Tuning a minibinder against a DUF6794 domain-containing protein

The binder covers a mostly helical surface of a DUF6794 domain-containing protein from Methylococcaceae, where nonpolar side chains lie beside acidic ones and a loop near the N-terminus.

Target sequence: MTKNWTDLFQQHAKPPESLDEAIERLMSILDDEQKTAIAAMREEDLIDLHFGLGMAIRNAFGLHDPNSKLLASCNCIHPDDASRAIINKLWSRLKYDG

Starting binder, 81 residues: SPALVLFDLFLEAFESLPPVSPESLRELEQAMERMRVSFERYWRRLPDSDEAAKERLAEEYQERSERMEALLEEREERLRQ

The two are predicted to dock like this:
Amino acid sequence: MTKNWTDLFQQHAKPPESLDEAIERLMSILDDEQKTAIAAMREEDLIDLHFGLGMAIRNAFGLHDPNSKLLASCNCIHPDDASRAIINKLWSRLKYDG
Amino acid sequence: SPALVLFDLFLEAFESLPPVSPESLRELEQAMERMRVSFERYWRRLPDSDEAAKERLAEEYQERSERMEALLEEREERLRQ
């Protein structure tokens, strides 16, 4: 079990300000087993991540702040839509770029 | 099991969250219910040909669920203080 989320939540001074930066942070946090599990998911099942991983993203990346630059970078008003966009991009990155 | 790996990812993220508010506790309770639904869907997709393996997987999930409930109770107690 890794402590990568501790670094994200407790040591970072500010959230990522773009979708690409958010993906880079998630790629550094996830270990190979987690990346493999996400990559193996069907697209139709990605909604299952929305409530677990998605909740962590919304809170750690400050998406509840209406002035969030990350929210704007995702072209989203609602945190739920932004976290979905981030999860979809992460999944696509893991599935095709390995 | 991919479902257990994803549950453990959620637990790691939850354990790292800052002190919680009543609103974030409700989000966490909703997340636990959705994780249960997701696990049940995955579990039902597994072939019934190895019933002992399915039972073991359900037991491993239950252990994780109980740990999550304990963490939730600990966070609720902190809010009362």

All structures and effects here are computational: a prediction, not an assay, decides each verdict. Each mutant is made from the template, meaning the best design so far, and all substitutions are in the binder.

Problem: How would binding to the target shift if the binder took on E27D?

Solution: It would probably not shift. In helix 2, the binder's E27 only grazes target M55, and the shorter aspartate makes no lasting contact. A salt bridge appears between binder R34 and target D48 without a net benefit, so the template stays.

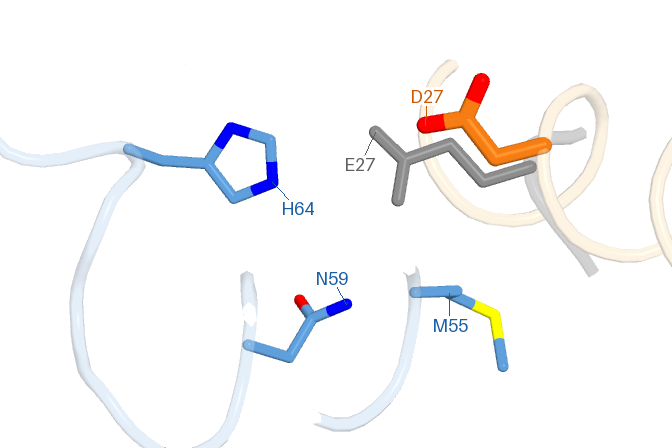
E27D is shown near target M55, N59 and H64, with the old side chain gray, the new one orange and target residues blue. Dashes in these pictures mark polar contacts in a single prediction; some don't hold up in repeat predictions, and the text doesn't count them.

Problem: Would L17V with R41L hurt how this binder sticks to the target?

Solution: Yes, the pair is predicted to hurt and is dropped. Binder L17, in the loop after helix 1, rests against target M55, while R41 in helix 2 forms a salt bridge with target D48. The mutant cannot be placed reliably. Either the shorter loop side chain or the lost charge could be responsible.

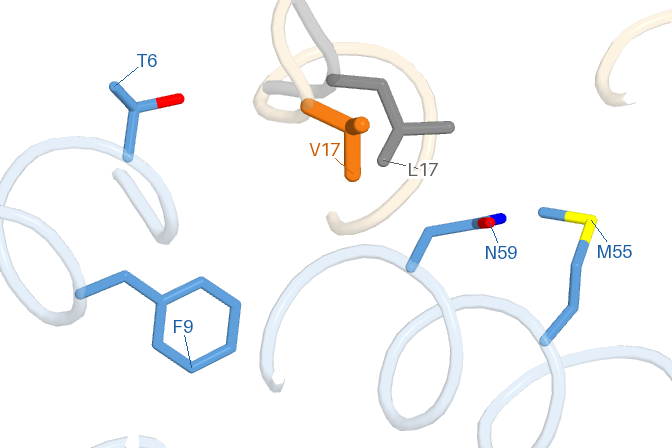
L17V is shown with target T6, F9, M55 and N59.

Problem: With R45M, would the binder hold the target more firmly?

Solution: No, it is expected to hold less firmly, so the arginine stays. In helix 2, binder R45 lies against the like-charged target R42 but also pairs with target D45. Methionine leaves the binding pose uncertain, suggesting that the salt bridge outweighs the repulsion.

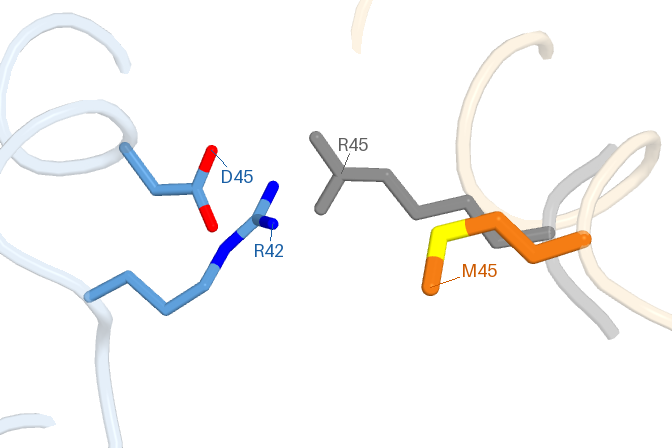
R45M is shown with target R42 and D45.

Problem: Identify the impact of E15M on binding strength.

Solution: Predicted strength is essentially unaffected, and the template is unchanged. Neither side chain at this helix 1 position keeps in touch with the target, which probably explains the indifference.

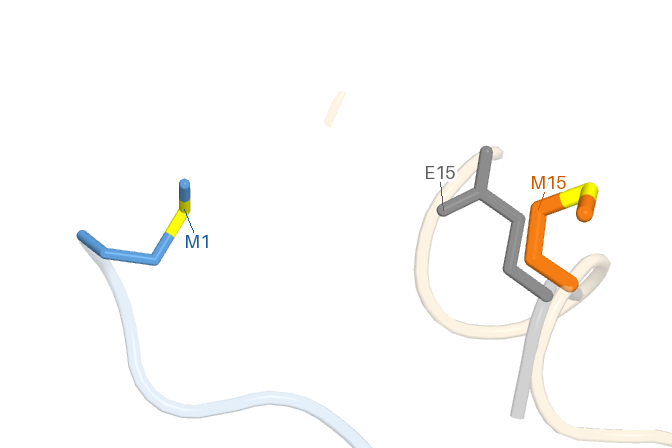
E15M is shown with target M1.

Problem: How would binding shift with A13T?

Solution: It would probably strengthen, and this mutant becomes the template. In helix 1, alanine just brushes target W5 and A56. Threonine fits against both and against target G52, whose backbone it hydrogen-bonds, so it seems to fill spare room. Nearby, binder E12 gains a salt bridge and a backbone hydrogen bond with target K3, and binder S16 bonds to the backbone of target W5.

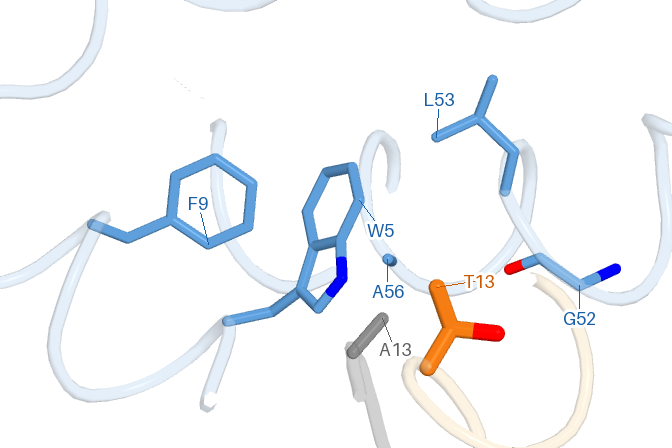
A13T is shown with target W5, F9, G52, L53 and A56.

Problem: Would V5F with L9Y hurt binding?

Solution: Yes, it is predicted to hurt badly, and neither is kept. In helix 1, binder V5 lies against target E33, Q34 and A37, and binder L9 against target W5 and L30. No dependable pose emerges for the mutant. Aromatic rings may be too bulky here, though the two effects cannot be separated.

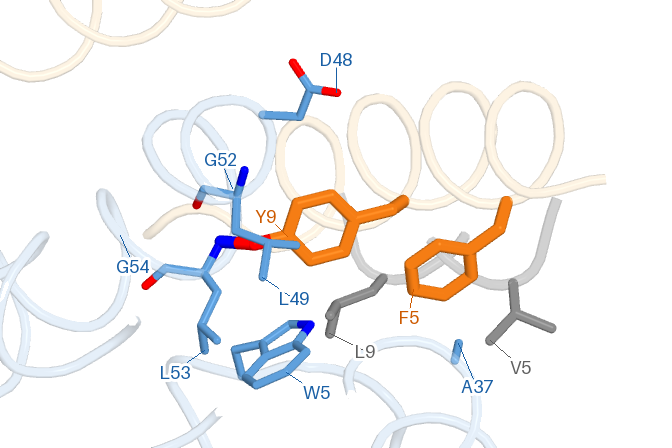
L9Y and V5F are shown with target residues including W5, A37, L49 and L53.

Problem: Carrying E12K and L17K, would the binder hold on more firmly?

Solution: No, the modelled hold is far weaker, and the template stands. Binder E12 in helix 1 pairs with target K3 and hydrogen-bonds to target W5 and Q34, while binder L17 covers target M55. The mutant's placement is unclear, but the first lysine could repel target K3, and the second puts a charge at a nonpolar contact.

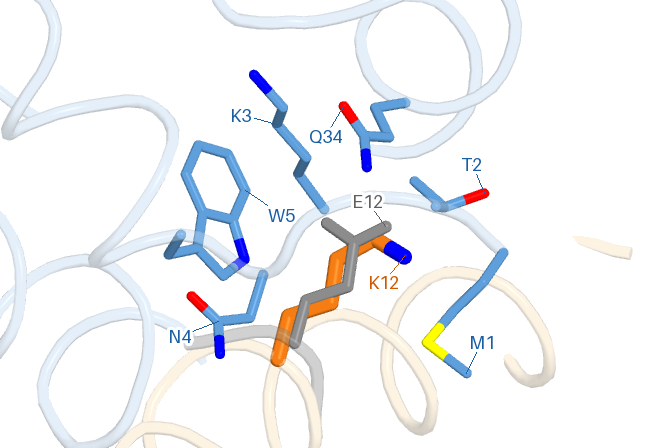
E12K is shown with target residues including T2, K3, W5 and Q34.

Problem: Identify the impact of L9Q with L17P.

Solution: Computed binding strength falls sharply, so both leucines stay. They supply nonpolar contact with target W5, L30 and M55, and the mutant has no trustworthy pose. Glutamine's polarity or proline's constraint on the loop could each contribute.

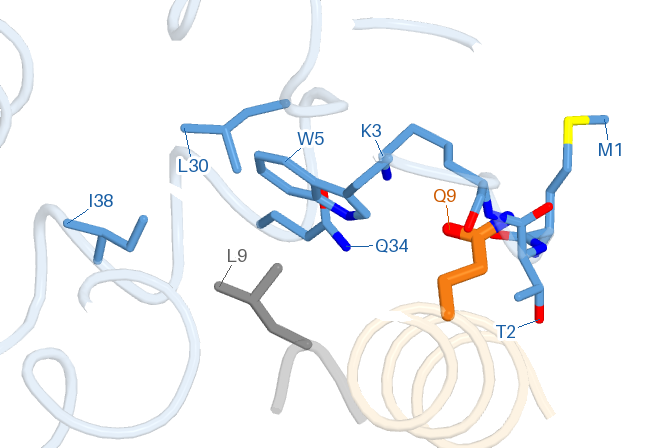
L9Q, laid onto the earlier design's pose, is shown with target residues including W5, L30, Q34 and I38.

Problem: How would binding shift if the binder took on A3F and T13I?

Solution: It would probably strengthen greatly, and both enter the template. Isoleucine gives up threonine's hydrogen bond, still touches target W5 and G52, and meets target L53 in place of A56. Binder F14 also gains contact with target M55, among other rearrangements. Position 3 in helix 1 has no stable contact before or after, so a better nonpolar fit at 13 is plausible, but neither substitution is tested alone.

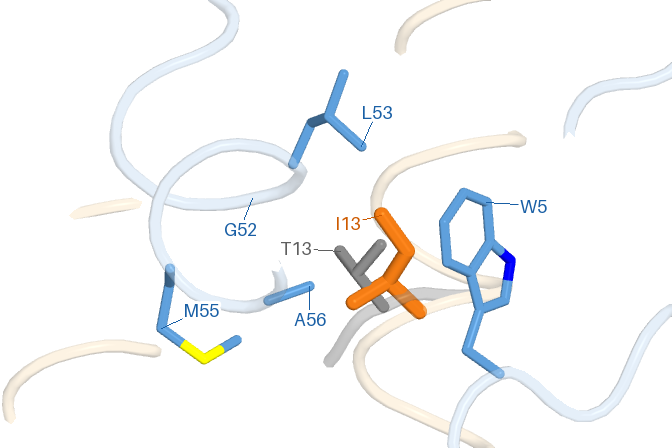
T13I is shown with target W5, G52, L53, M55 and A56.

Problem: Would L6I with R34Q hurt how the binder sticks?

Solution: No, the pair is predicted to help and is carried forward. Binder position 6, in helix 1, keeps target M41 and trades target A37 for the larger, nonpolar L49. In helix 2, glutamine loses arginine's contact with target I47, stays against target D48 and F51, and hydrogen-bonds to that aspartate. Either change could supply the gain.

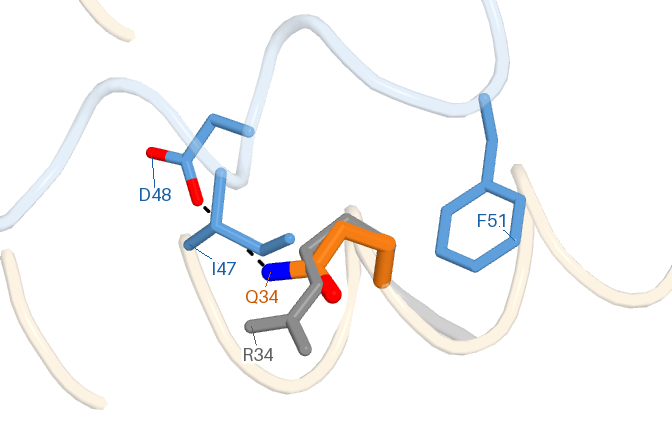
R34Q is shown with target I47, D48 and F51.

Problem: With I13F, would the binder hold on more firmly?

Solution: No, less firmly by prediction, so isoleucine remains. The ring keeps target W5 but exchanges target L53 for G52, M55 and A56, while binder E12 loses its salt bridge to target K3. The extra bulk may displace neighboring contacts.

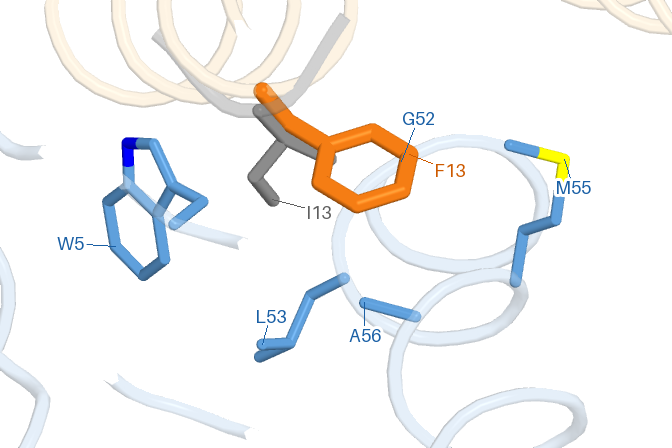
I13F is shown with target W5, G52, L53, M55 and A56.

Problem: Identify the impact of S21T on binding strength.

Solution: Expected strength is about the same, and the substitution is not adopted. Neither serine nor threonine at this loop position steadily engages the target.

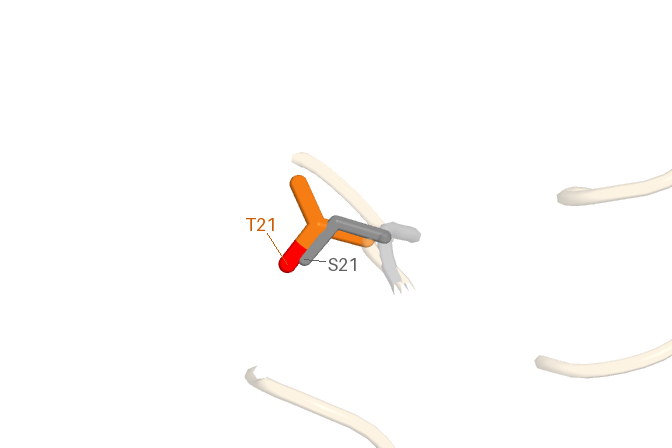
S21T is shown with no target residue near enough to draw.

Problem: How would binding shift with Q34D and S38H?

Solution: It is predicted to weaken greatly, and the template is retained. Binder Q34 and S38, a turn apart in helix 2, both hydrogen-bond to target D48. Those bonds vanish: aspartate touches only target F51, and histidine merely leans on target D48. Their loss, perhaps with repulsion between the aspartates, appears to outweigh new contacts along helix 1.

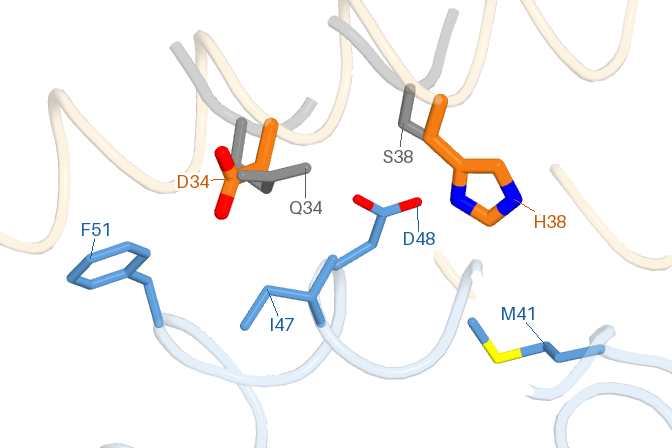
Q34D and S38H are shown with target M41, I47, D48 and F51.

Problem: Would E27P hurt binding?

Solution: No, the prediction shows no real effect, and the template keeps E27. That glutamate now rests on target M55, whereas proline only skims target F51 and M55. Binder L17 also loses target M55. Proline can strain a helix too, so the contacts do not explain this tolerance.

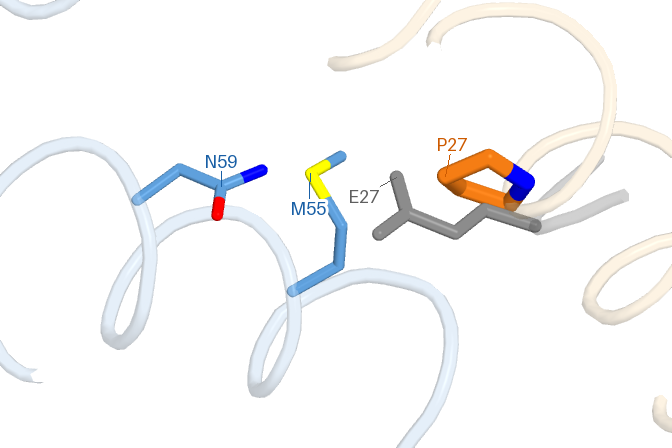
E27P is shown with target M55 and N59.

Problem: Given I13W, would the binder grip the target more firmly?

Solution: No, its computed grip is far weaker, and the mutant is set aside. Like phenylalanine, tryptophan spreads over target W5, G52, M55 and A56 and misses target L53. Binder E12 parts from target K3, and binder F14 from target M55. The larger ring's larger penalty suggests limited room.

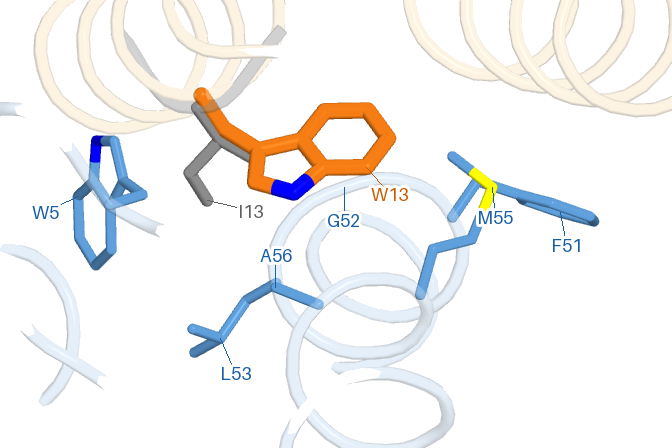
I13W is shown with target W5, F51, G52, L53, M55 and A56.

Problem: Identify the impact of L17F with S38V.

Solution: Predicted binding strength drops steeply, and neither is kept. Phenylalanine leaves target M55 for W5, T6 and A56. Valine touches target D48 but cannot replace serine's hydrogen bond. Binder L9 also loses target L30, and binder E12 its salt bridge to target K3. Either substitution could drive the decline.

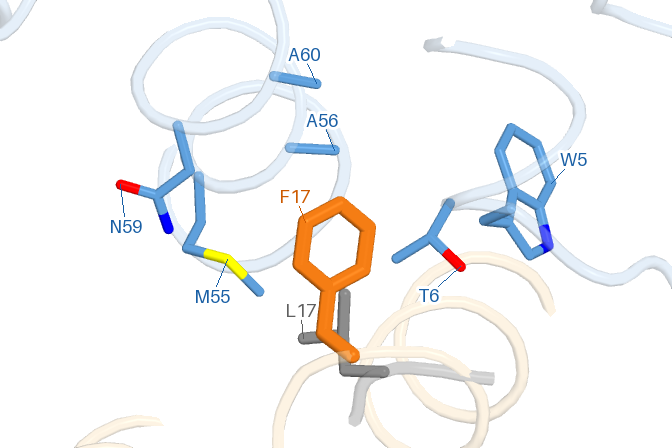
L17F is shown with target residues including W5, T6, M55 and A56.

Problem: How would binding shift if the binder took on F10T?

Solution: It would probably strengthen, making this mutant the template. In helix 1, phenylalanine lies against target D48, L49 and G52, while threonine scarcely reaches target D48 and G52. Binder I6 gains contact with target D48. A smaller side chain may let the helix settle, but the contacts alone do not explain the gain.

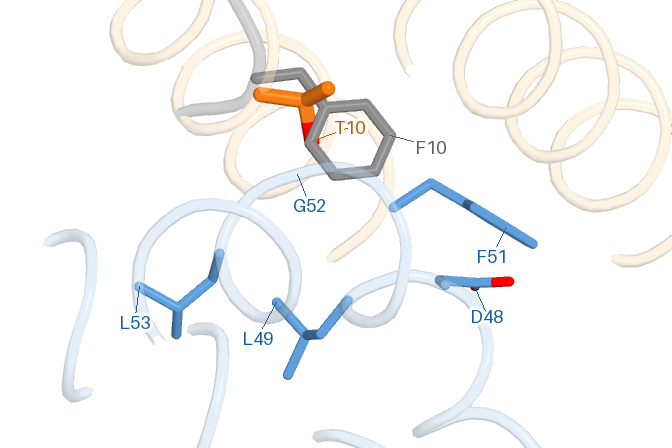
F10T is shown with target D48, L49, F51, G52 and L53.

The best design overall carries A3F, L6I, F10T, A13I and R34Q. Its interface is modelled with confidence, and it is predicted to bind far better than the starting binder.

Final sequence: SPFLVIFDLTLEIFESLPPVSPESLRELEQAMEQMRVSFERYWRRLPDSDEAAKERLAEEYQERSERMEALLEEREERLRQ

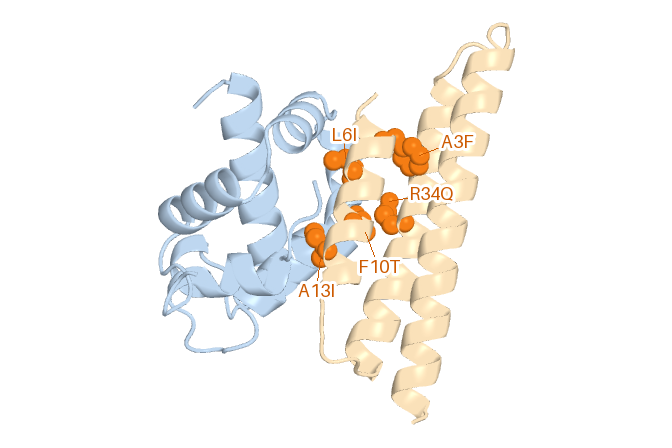
The final complex is shown with the target pale blue, the binder pale orange and side chains that differ from the start as orange spheres.

On this target, the predictions favor medium-sized nonpolar side chains along binder helix 1 and the following loop: V5 by target A37, I6 on target M41 and L49, L9 on target W5 and L30, I13 on target W5 and L53, and L17 on target M55. Threonine is preferred to phenylalanine at binder position 10. They also favor polar partners around that core: binder E12 beside target K3 and Q34, the hydrogen-bond donors Q34 and S38 of the binder facing target D48, and binder R41 and R45 along the target's acidic E44, D45 and D48.

They disfavor aromatic rings at binder position 13 and loss of the positive charge at 45. With less certainty, because the substitutions come in pairs, they also argue against rings at 5 and 9, lysine at 12, replacing the leucines at 9 and 17, and removing the partners of target D48.